# Editing a nanobody against a Deinococcus PqqD family protein

The target, a PqqD family protein from Deinococcus: MTHPTEQQYTAIPSIVATDLEDELVLLDPATQQIFSLNASGRAVWLALPASETQLSQRLTEAFDVTAEQAREDVSGLLRRLTSAGLVRAG

The starting nanobody, numbered sequentially along its chain: QVQLVESGGGLVQAGGSLRLSCAASGSISDYSVMGWYRQAPGKQRELVAAITRRGYRLYADSVKGRFTLSRDNAKNTVYLQMNSLKPEDTAVYYCNVNSDENYWGQGTQVTVSS

The two are predicted to dock like this:
């Protein structure tokens, strides 16, 4: 169960994902733009919907990164994905 | 800041070939996607081909088997080999790099005469 007091992020339903296991390729059919996510970005996408804290913890458990690095990576990725219209806050 | 330098467009007869290239200057991310879009007069811009840094390629159905996209990661350059060109391939072709931000080239005209 997610924590409703922290911002949740959700994948936009129309986005088409192609899972290549060490890479995830996202297609937005409305814009025809293509995005690529590396293994950690893939892990973030597949864990949605989730909060930044949940995503950061998932990265520290799955990858050899510090909690600080995971938080920075998640924050940056979510900003990129939200700005690109692939993810929404809420 | 990323700048894109496109080359290789021009006029060619149907059945001919052209090779487009696009070099990105500046820093692009390891998860960047490079590719080509095209826009004919009065039509929406459409994806032609895209390639990820790891080499996964996606082609529009209309160009499969005729166009080949390749990428030189050391030079941040993509090449679009266009074979068996048809008049309906006539368009302005735009290089695109989707990285930390979305970058577009100035466009290069490809004209295929019958």
């Amino acid at each position: 169960m997610t924590h409703p007091t922290e911002q949740q992020y959700t994948a936009i339903p129309s986005i088409v994902a192609t899972d290549l296991e060490d890479e995830l390729v996202l297609l937005d059919p409305a814009t025809q733009q293509i995005f690529s996510l590396n293994a950690s970005g893939r892990a973030v996408w597949l864990a949605l919907p989730a909060s930044e804290t949940q995503l950061s913890q998932r990265l520290t458990e799955a990858f050899d990164v510090t909690a600080e690095q995971a938080r920075e990576d998640v924050s940056g990725l979510l900003r990129r994905l939200t700005s690109a219209g692939l993810v929404r806050a809420g | 800041q990323v700048q894109l330098v496109e080359s290789g467009g021009g006029l060619v007869q149907a059945g001919g070939s052209l090779r487009l290239s696009c070099a990105a200057s500046g820093s692009i991310s390891d998860y960047s996607v490079m590719g080509w879009y095209r826009q004919a007069p009065g039509k929406q811009r459409e994806l032609v081909a895209a390639i990820t840094r790891r080499g996964y390629r996606l082609y529009a159905d209309s160009v499969k088997g005729r166009f080949t996209l390749s990428r030189d990661n050391a030079k941040n350059t993509v090449y679009l080999q266009m074979n068996s060109l048809k008049p309906e391939d006539t368009a302005v072709y735009y290089c695109n790099v989707n990285s930390d931000e979305n970058y577009w080239g100035q466009g290069t005209q490809v004209t295929v005469s019958s």

Every structure and binding effect described here comes from computation, and none has been measured.

## Threonine in place of Ala50, serine in place of Asn102

What follows from enlarging a side chain in the binder's CDR2 and shortening one in CDR3?

Prediction: The pair is computed to be unfavorable, so the starting design stays. Thr50 still lies against the target's Ile34, and Ser102 keeps the hydrogen bond to target Gln33. Binder Tyr31 shifts from the target's Arg80 to its Leu37. With both edited positions keeping their partners, the contacts offer no clear cause.

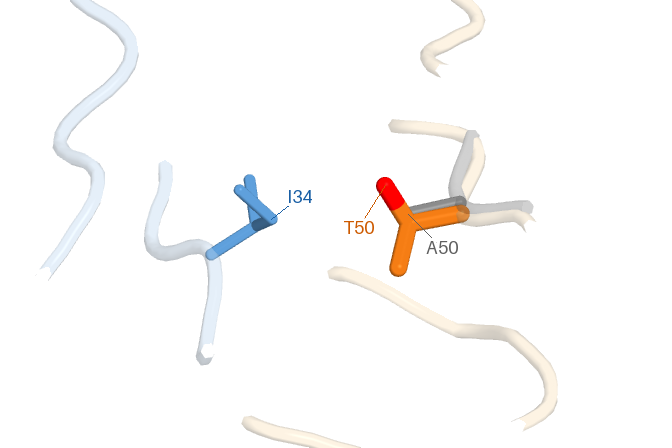
Threonine (orange) in place of Ala50 (gray), beside the target's Ile34 (blue). Throughout, dashed lines are the polar contacts of just the one model drawn; the text counts only contacts that most of the models share.

## Asparagine in place of Arg54, proline in place of Ser99

How does the binder fare with a charge removed from CDR2 and a stiffer CDR3?

Prediction: These edits are expected to hurt and are dropped. Position 54 loses its salt bridge to the target's Asp22 but still touches Glu23. Pro99 lacks the backbone hydrogen bond that serine makes to target Arg80, and binder Asn98 leaves target Phe35. Proline may distort the loop, though neither edit is isolated.

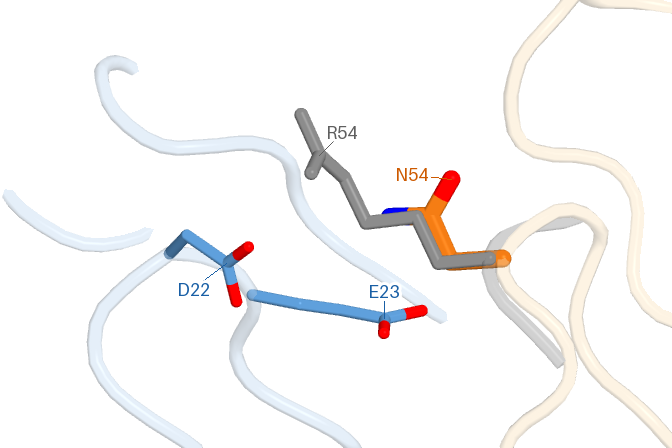
Asparagine in place of Arg54, with target Asp22 and Glu23.

## Alanine in place of Val33, lysine in place of Arg54

What if CDR1 is trimmed while CDR2 trades one positive residue for another?

Prediction: The variant is computed to be unfavorable and is set aside. Lysine preserves the salt bridge to target Asp22. Val33 spans Ile34, Phe35 and Ser36 on a target strand, whereas alanine reaches only Ile34, so lost packing is a plausible cause.

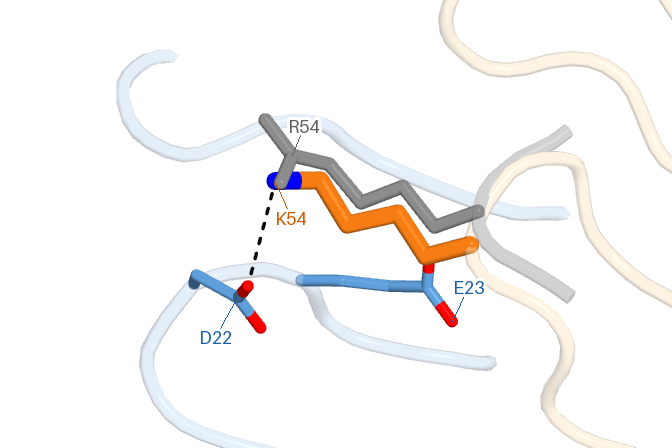
Lysine in place of Arg54, with target Asp22 and Glu23.

## Isoleucine in place of Val33, histidine in place of Thr52

How does the interface respond to larger side chains in both CDR1 and CDR2?

Prediction: Together they are expected to hurt badly, and neither is kept. Ile33 trades the target's Phe35 for its Val25. His52 retains a hydrogen bond to target Glu23 and also reaches Leu20 and Val25. Binder Ala50 and Tyr56 lose packing, and binder Asp30 approaches the like-charged target Glu23. The added bulk may push the binder into a poorer fit.

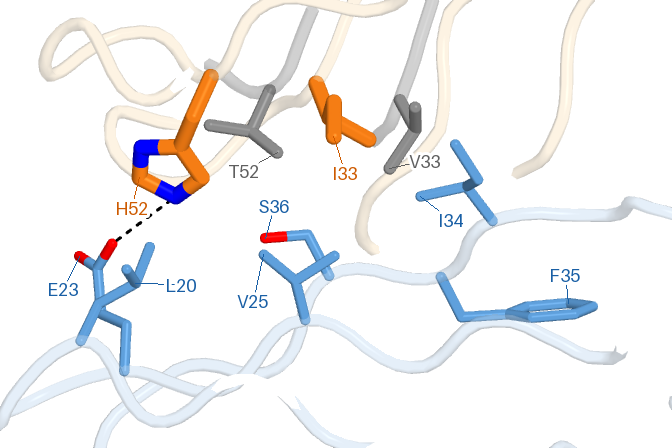
Histidine in place of Thr52 and isoleucine in place of Val33, with target residues including Glu23, Val25 and Phe35.

## Tyrosine in place of both Thr52 and Asp100

What do two new aromatic rings, in CDR2 and CDR3, do?

Prediction: This combination is computed to be strongly unfavorable and is discarded. Beforehand, Thr52 hydrogen-bonds to target Glu23 and Asp100 only grazes target Arg80. The variant cannot be placed reliably on the target, so its contacts cannot show which ring is responsible.

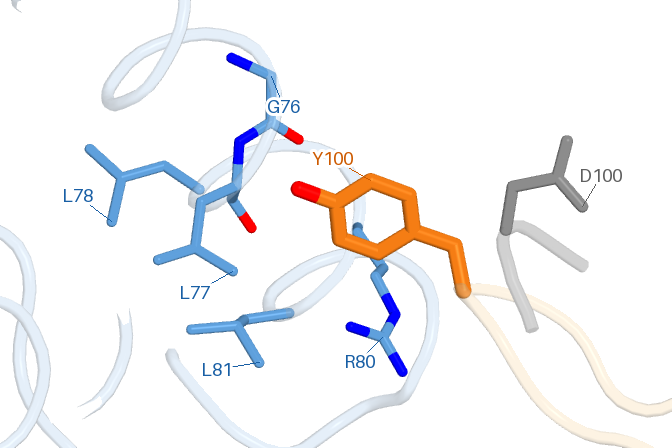
Tyrosine in place of Asp100, overlaid on the earlier design's pose near target Leu77, Arg80 and Leu81.

## Phenylalanine in place of Tyr56

Does the hydroxyl on this CDR2 ring matter?

Prediction: Removing it is computed to be neutral, and tyrosine stays. Phenylalanine gives up contact with the target's Thr18 but still covers its Leu20 and Val25. Those nonpolar partners probably need only the ring.

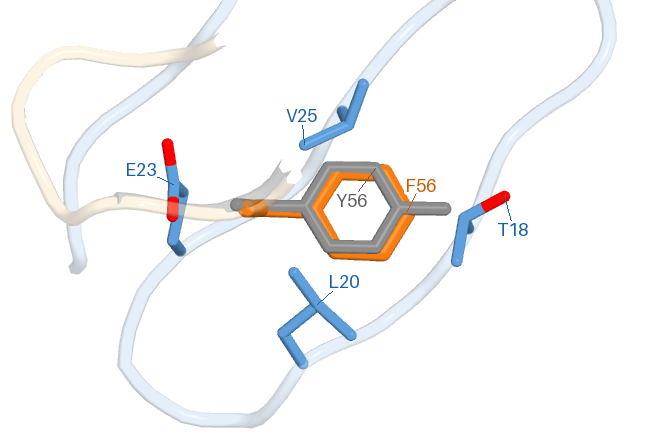
Phenylalanine in place of Tyr56, with target Thr18, Leu20, Glu23 and Val25.

## Tyrosine in place of Arg53, leucine in place of Asn102

What comes of making CDR2 and CDR3 less polar at these positions?

Prediction: The edits are expected to help, and this variant becomes the best design so far. Position 53 has no lasting contact with the target before or after. Leu102 rests against target Gln33, replacing a hydrogen bond. Packing may be worth more here than a bond that water can also supply, but the credit cannot be divided between the edits.

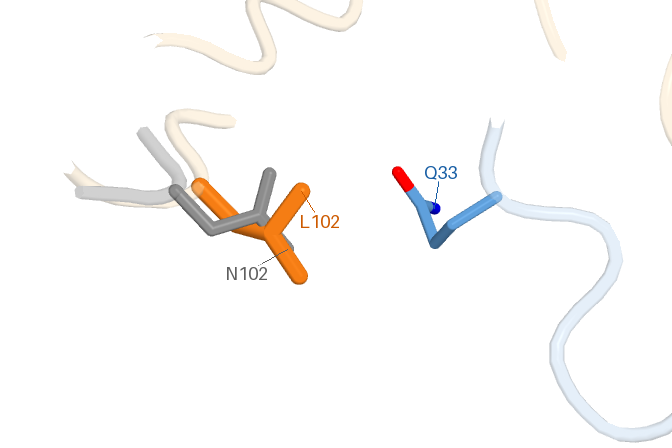
Leucine in place of Asn102, beside target Gln33.

## Histidine in place of Tyr31

How does a smaller CDR1 ring compare with the best design so far?

Prediction: Little change is expected, and the edit is not adopted. Tyrosine leans on the target's Arg80, while histidine just brushes its Ser36. The contact with that arginine seems to contribute little.

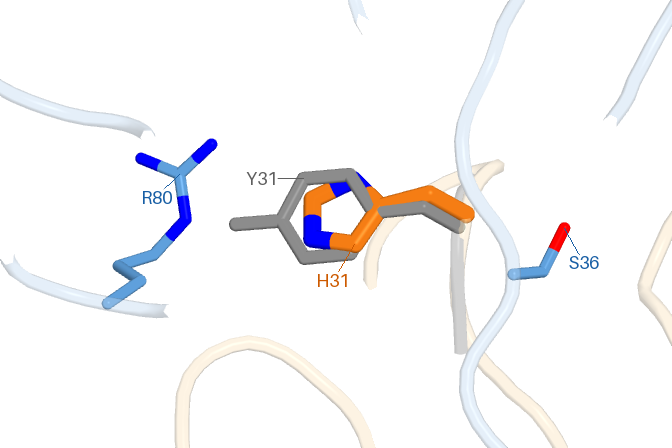
Histidine in place of Tyr31, with target Ser36 and Arg80.

## Isoleucine in place of Arg54, valine in place of Tyr56

Do two branched, nonpolar side chains suit CDR2?

Prediction: They are computed to be highly unfavorable and are left behind. Ile54 touches target Glu23 but cannot form the salt bridge to Asp22. Val56 reaches the target's Leu20 but no longer its Val25. Poorer coverage of that patch, or a greasy group beside the acidic loop, could account for the result.

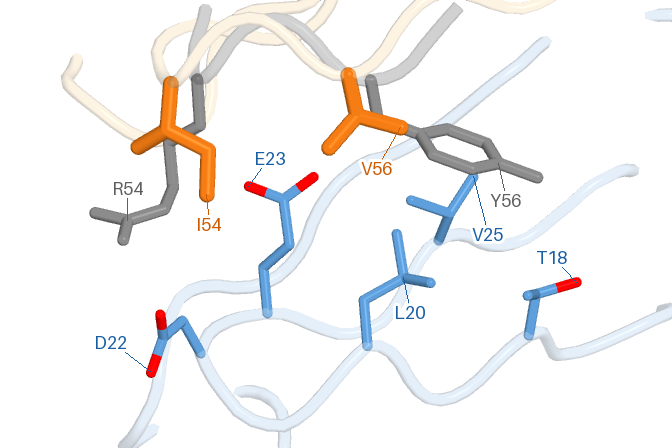
Valine in place of Tyr56 and isoleucine in place of Arg54, with target Leu20, Asp22, Glu23 and Val25.

## Threonine in place of Arg54

What happens with a small polar residue at this CDR2 position?

Prediction: The edit is expected neither to help nor to hurt, so arginine remains. The salt bridge to target Asp22 disappears, but threonine hydrogen-bonds to the neighboring Glu23. The bridge appears dispensable, at least when another polar contact replaces it.

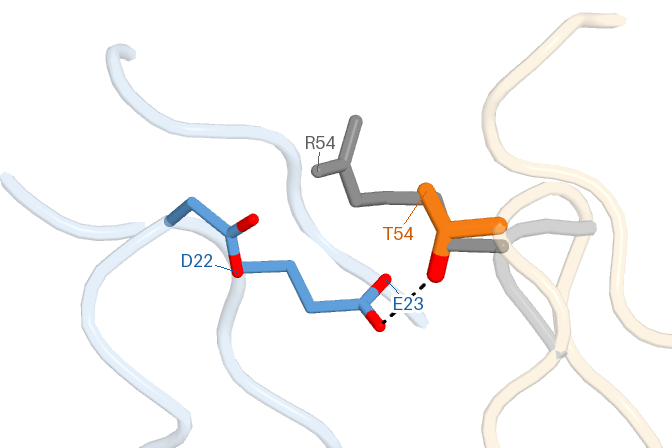
Threonine in place of Arg54, with target Asp22 and Glu23.

## Aspartate in place of Asn96, glutamine in place of Asn98

What if one CDR3 amide becomes an acid and another grows longer?

Prediction: The net effect is computed to be neutral, and both asparagines stay. Position 96 skims target Gln33 either way. Gln98 keeps contact with target Phe35 but loses the hydrogen bond to the backbone of Ile34. A new salt bridge between binder Asp100 and target Arg80 may offset that loss.

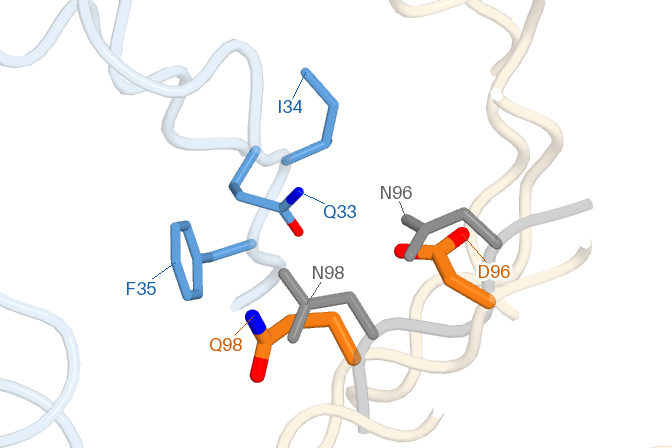
Glutamine in place of Asn98 and aspartate in place of Asn96, with target Gln33, Ile34 and Phe35.

## Isoleucine in place of Leu58

Does moving the branch point of this CDR2 side chain make a difference?

Prediction: No real difference is expected, and leucine is retained. Isoleucine sits more fully against the target's Ile34, which leucine meets only lightly, but the closer contact brings no evident gain.

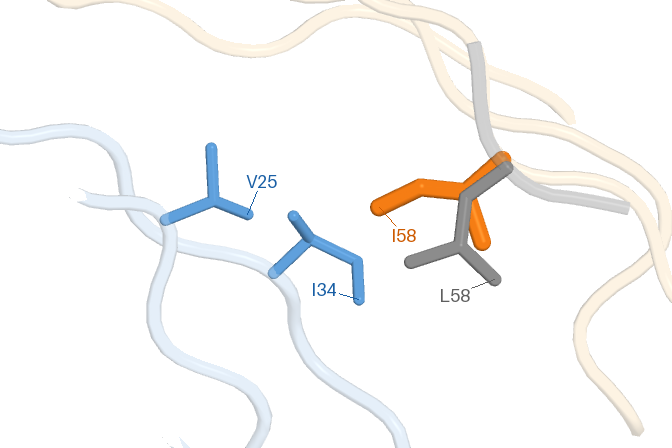
Isoleucine in place of Leu58, with target Val25 and Ile34.

## Histidine in place of Tyr31, tryptophan in place of Asp100

How does the smaller CDR1 ring fare alongside a large aromatic residue in CDR3?

Prediction: The pair is computed to be favorable, giving a new best design so far. Where aspartate hardly reaches target Arg80, tryptophan nestles among the target's strand residues Phe35 and Leu37, helix residues Arg80, Leu81 and Ala84, and loop residue Leu86. Position 31 moves from the target's Arg80 to its Asn38.

Histidine alone is neutral in the same background, so the gain probably comes from tryptophan, whose broad ring can bury this largely hydrophobic surface between strand and helix.

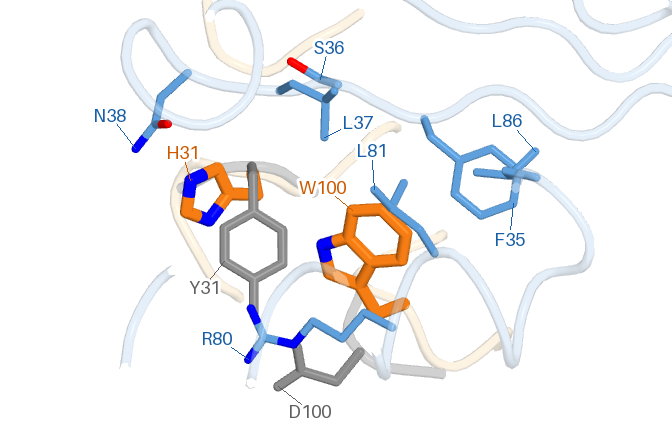
Tryptophan in place of Asp100 and histidine in place of Tyr31, with target residues including Phe35, Leu37, Asn38, Arg80 and Leu81.

## Isoleucine in place of Val33, tryptophan in place of Asn96

What does a further CDR3 tryptophan do, together with a slightly larger CDR1 residue?

Prediction: This variant is expected to hurt severely and is rejected. Ile33 keeps valine's partners, and Trp96 merely grazes target Ile34, as asparagine does Gln33. Meanwhile, binder framework residues Tyr37 and Leu47 lose their packing against target Gln32, and Leu47 loses its backbone hydrogen bond there. The extra bulk may pry the framework away.

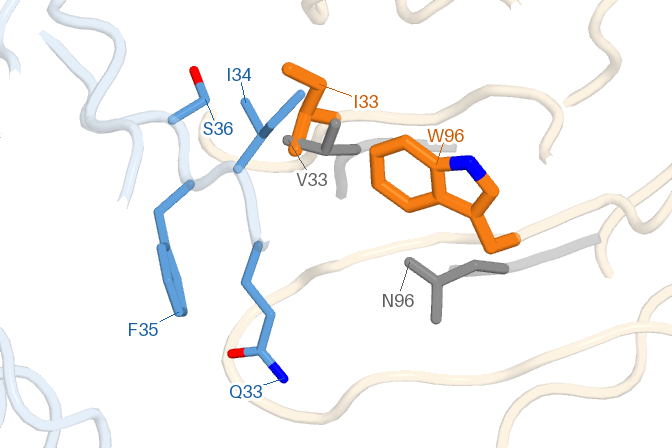
Isoleucine in place of Val33 and tryptophan in place of Asn96, with target Gln33 through Ser36.

## Aspartate in place of Ser99

What is the effect of a negative charge next to the binder's Trp100?

Prediction: It is expected to help, and Asp99 joins the best design so far. Neither residue at 99 holds a steady contact with the target, so direct contacts do not explain the gain. Trp100 now also reaches target Leu77, which suggests that the loop may seat it better.

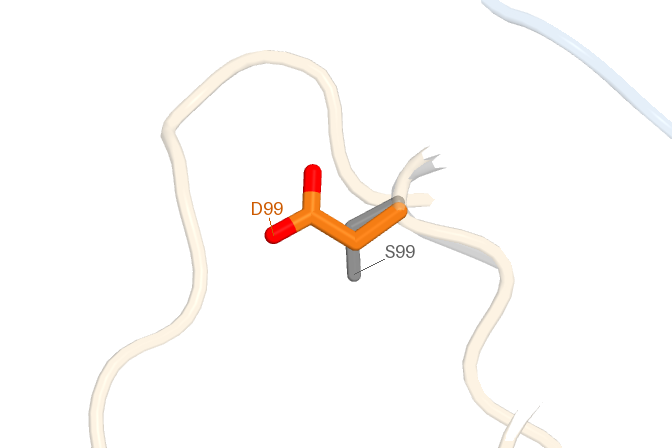
Aspartate in place of Ser99, with no target residue near enough to draw.

## Aspartate in place of Asn98

How does the same charge behave one position earlier in CDR3?

Prediction: Here it is computed to be unfavorable, and Asn98 stays. Asparagine hydrogen-bonds to the backbone of target Ile34 and lies against Phe35. Aspartate bonds to target Gln33 instead, while binder Tyr37 loses its own bond to that residue and its packing against target Gln32. Unlike an amide, a carboxylate cannot donate a hydrogen bond, which may explain the rearrangement.

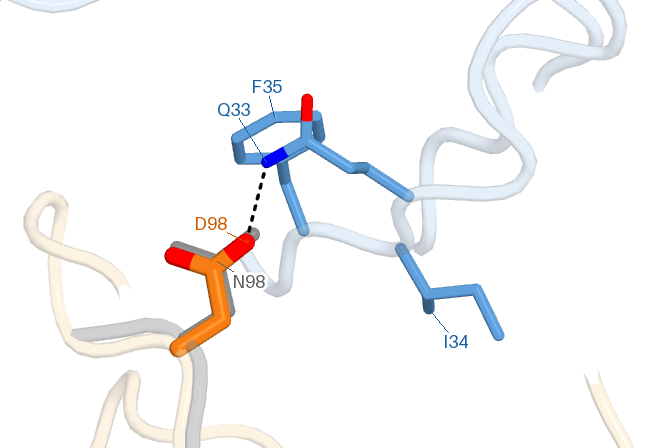
Aspartate in place of Asn98, with target Gln33, Ile34 and Phe35.

## Glutamine in place of His31, phenylalanine in place of Leu58

What if CDR1 gives up a ring and CDR2 gains one?

Prediction: The exchange is computed to be about neutral and is not carried forward. Gln31 loses histidine's hydrogen bond to target Asn38 and makes only glancing contacts. Phe58 meets target Ile34 as leucine does. Elsewhere, binder Tyr56 gains target Thr18 and Trp100 loses target Leu77, so small changes may cancel.

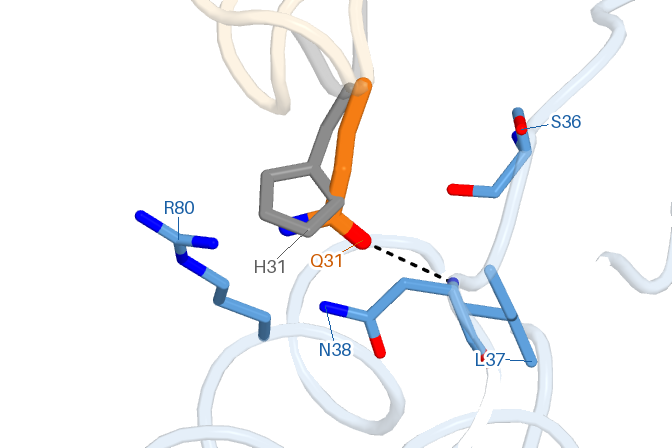
Glutamine in place of His31, with target Ser36, Leu37, Asn38 and Arg80.

## Glycine in place of Ala50, threonine in place of Asn98

What results from removing a CDR2 methyl group and shortening a CDR3 side chain?

Prediction: Doing both is expected to hurt, leaving the best design so far unchanged. Position 50 scarcely meets target Ile34 in either form. Thr98 still touches target Phe35 but lacks the bond to the Ile34 backbone, and binder Tyr37 again loses its bond to target Gln33. Those lost bonds are a likely cause, though glycine's flexibility could contribute.

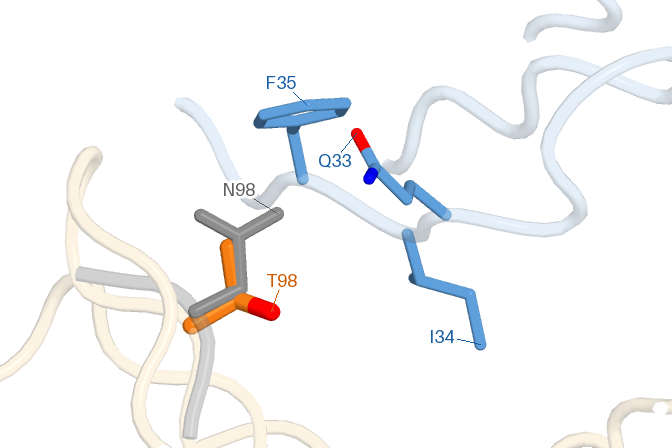
Threonine in place of Asn98, with target Gln33, Ile34 and Phe35.

## Serine in place of His31

How does a small hydroxyl side chain compare at this CDR1 position?

Prediction: Serine is expected to make little difference, and histidine is kept. The hydrogen bond and packing with target Asn38 give way to a faint contact with Ser36, and binder Trp100 slips off target Leu77. None of the lost contacts seems essential.

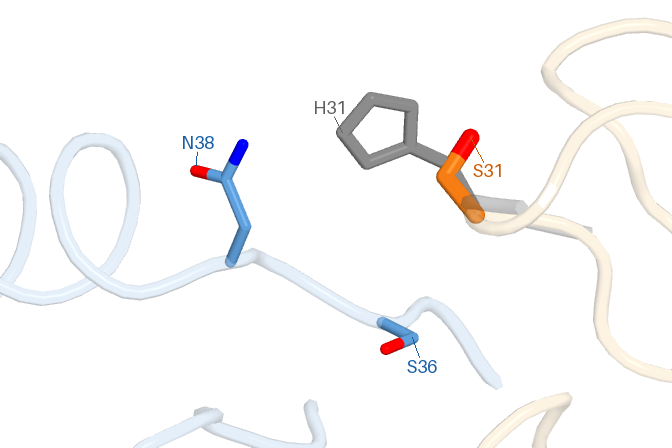
Serine in place of His31, with target Ser36 and Asn38.

## The final design and what the target wants

The best design overall has histidine in place of Tyr31, tyrosine in place of Arg53, aspartate in place of Ser99, tryptophan in place of Asp100 and leucine in place of Asn102. It is computed to be far more favorable than the start, and its interface is modelled with confidence.

Its sequence: QVQLVESGGGLVQAGGSLRLSCAASGSISDHSVMGWYRQAPGKQRELVAAITYRGYRLYADSVKGRFTLSRDNAKNTVYLQMNSLKPEDTAVYYCNVNDWELYWGQGTQVTVSS

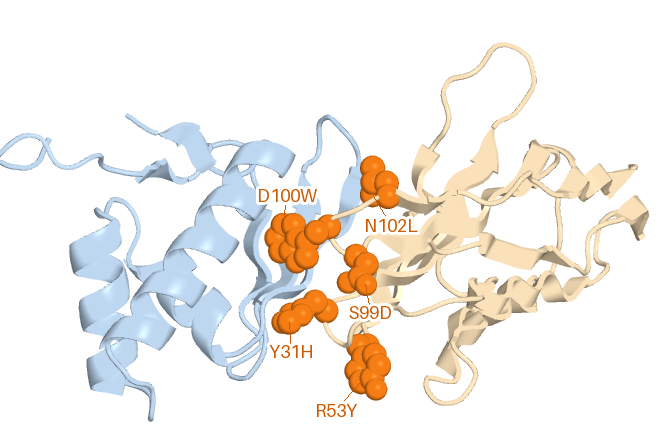
The final complex, with the target in pale blue, the binder in pale orange and side chains that differ from the start as orange spheres.

The predictions favor tryptophan at binder position 100, covering the hydrophobic surface between the target's Phe35 and Leu37 and its helix. They also favor aspartate at 99 and, as a pair, Tyr53 and Leu102. Along the target strand from Gln32 to Phe35, they favor keeping the binder's hydrogen bonds from Tyr37 and the Leu47 backbone, an amide at 98 and the compact Val33.

In CDR2, the preferred arrangement is an aromatic ring at 56 over target Leu20 and Val25, with the small polar Thr52 and either arginine or threonine at 54 facing the target's acidic loop. Binder positions 31 and 58 appear tolerant.

The predictions argue against aspartate at 98. From paired edits only, they also warn against bulk at 52 or 96, resizing 33 or 50, threonine at 98, proline at 99, and branched nonpolar residues at 54 and 56 together.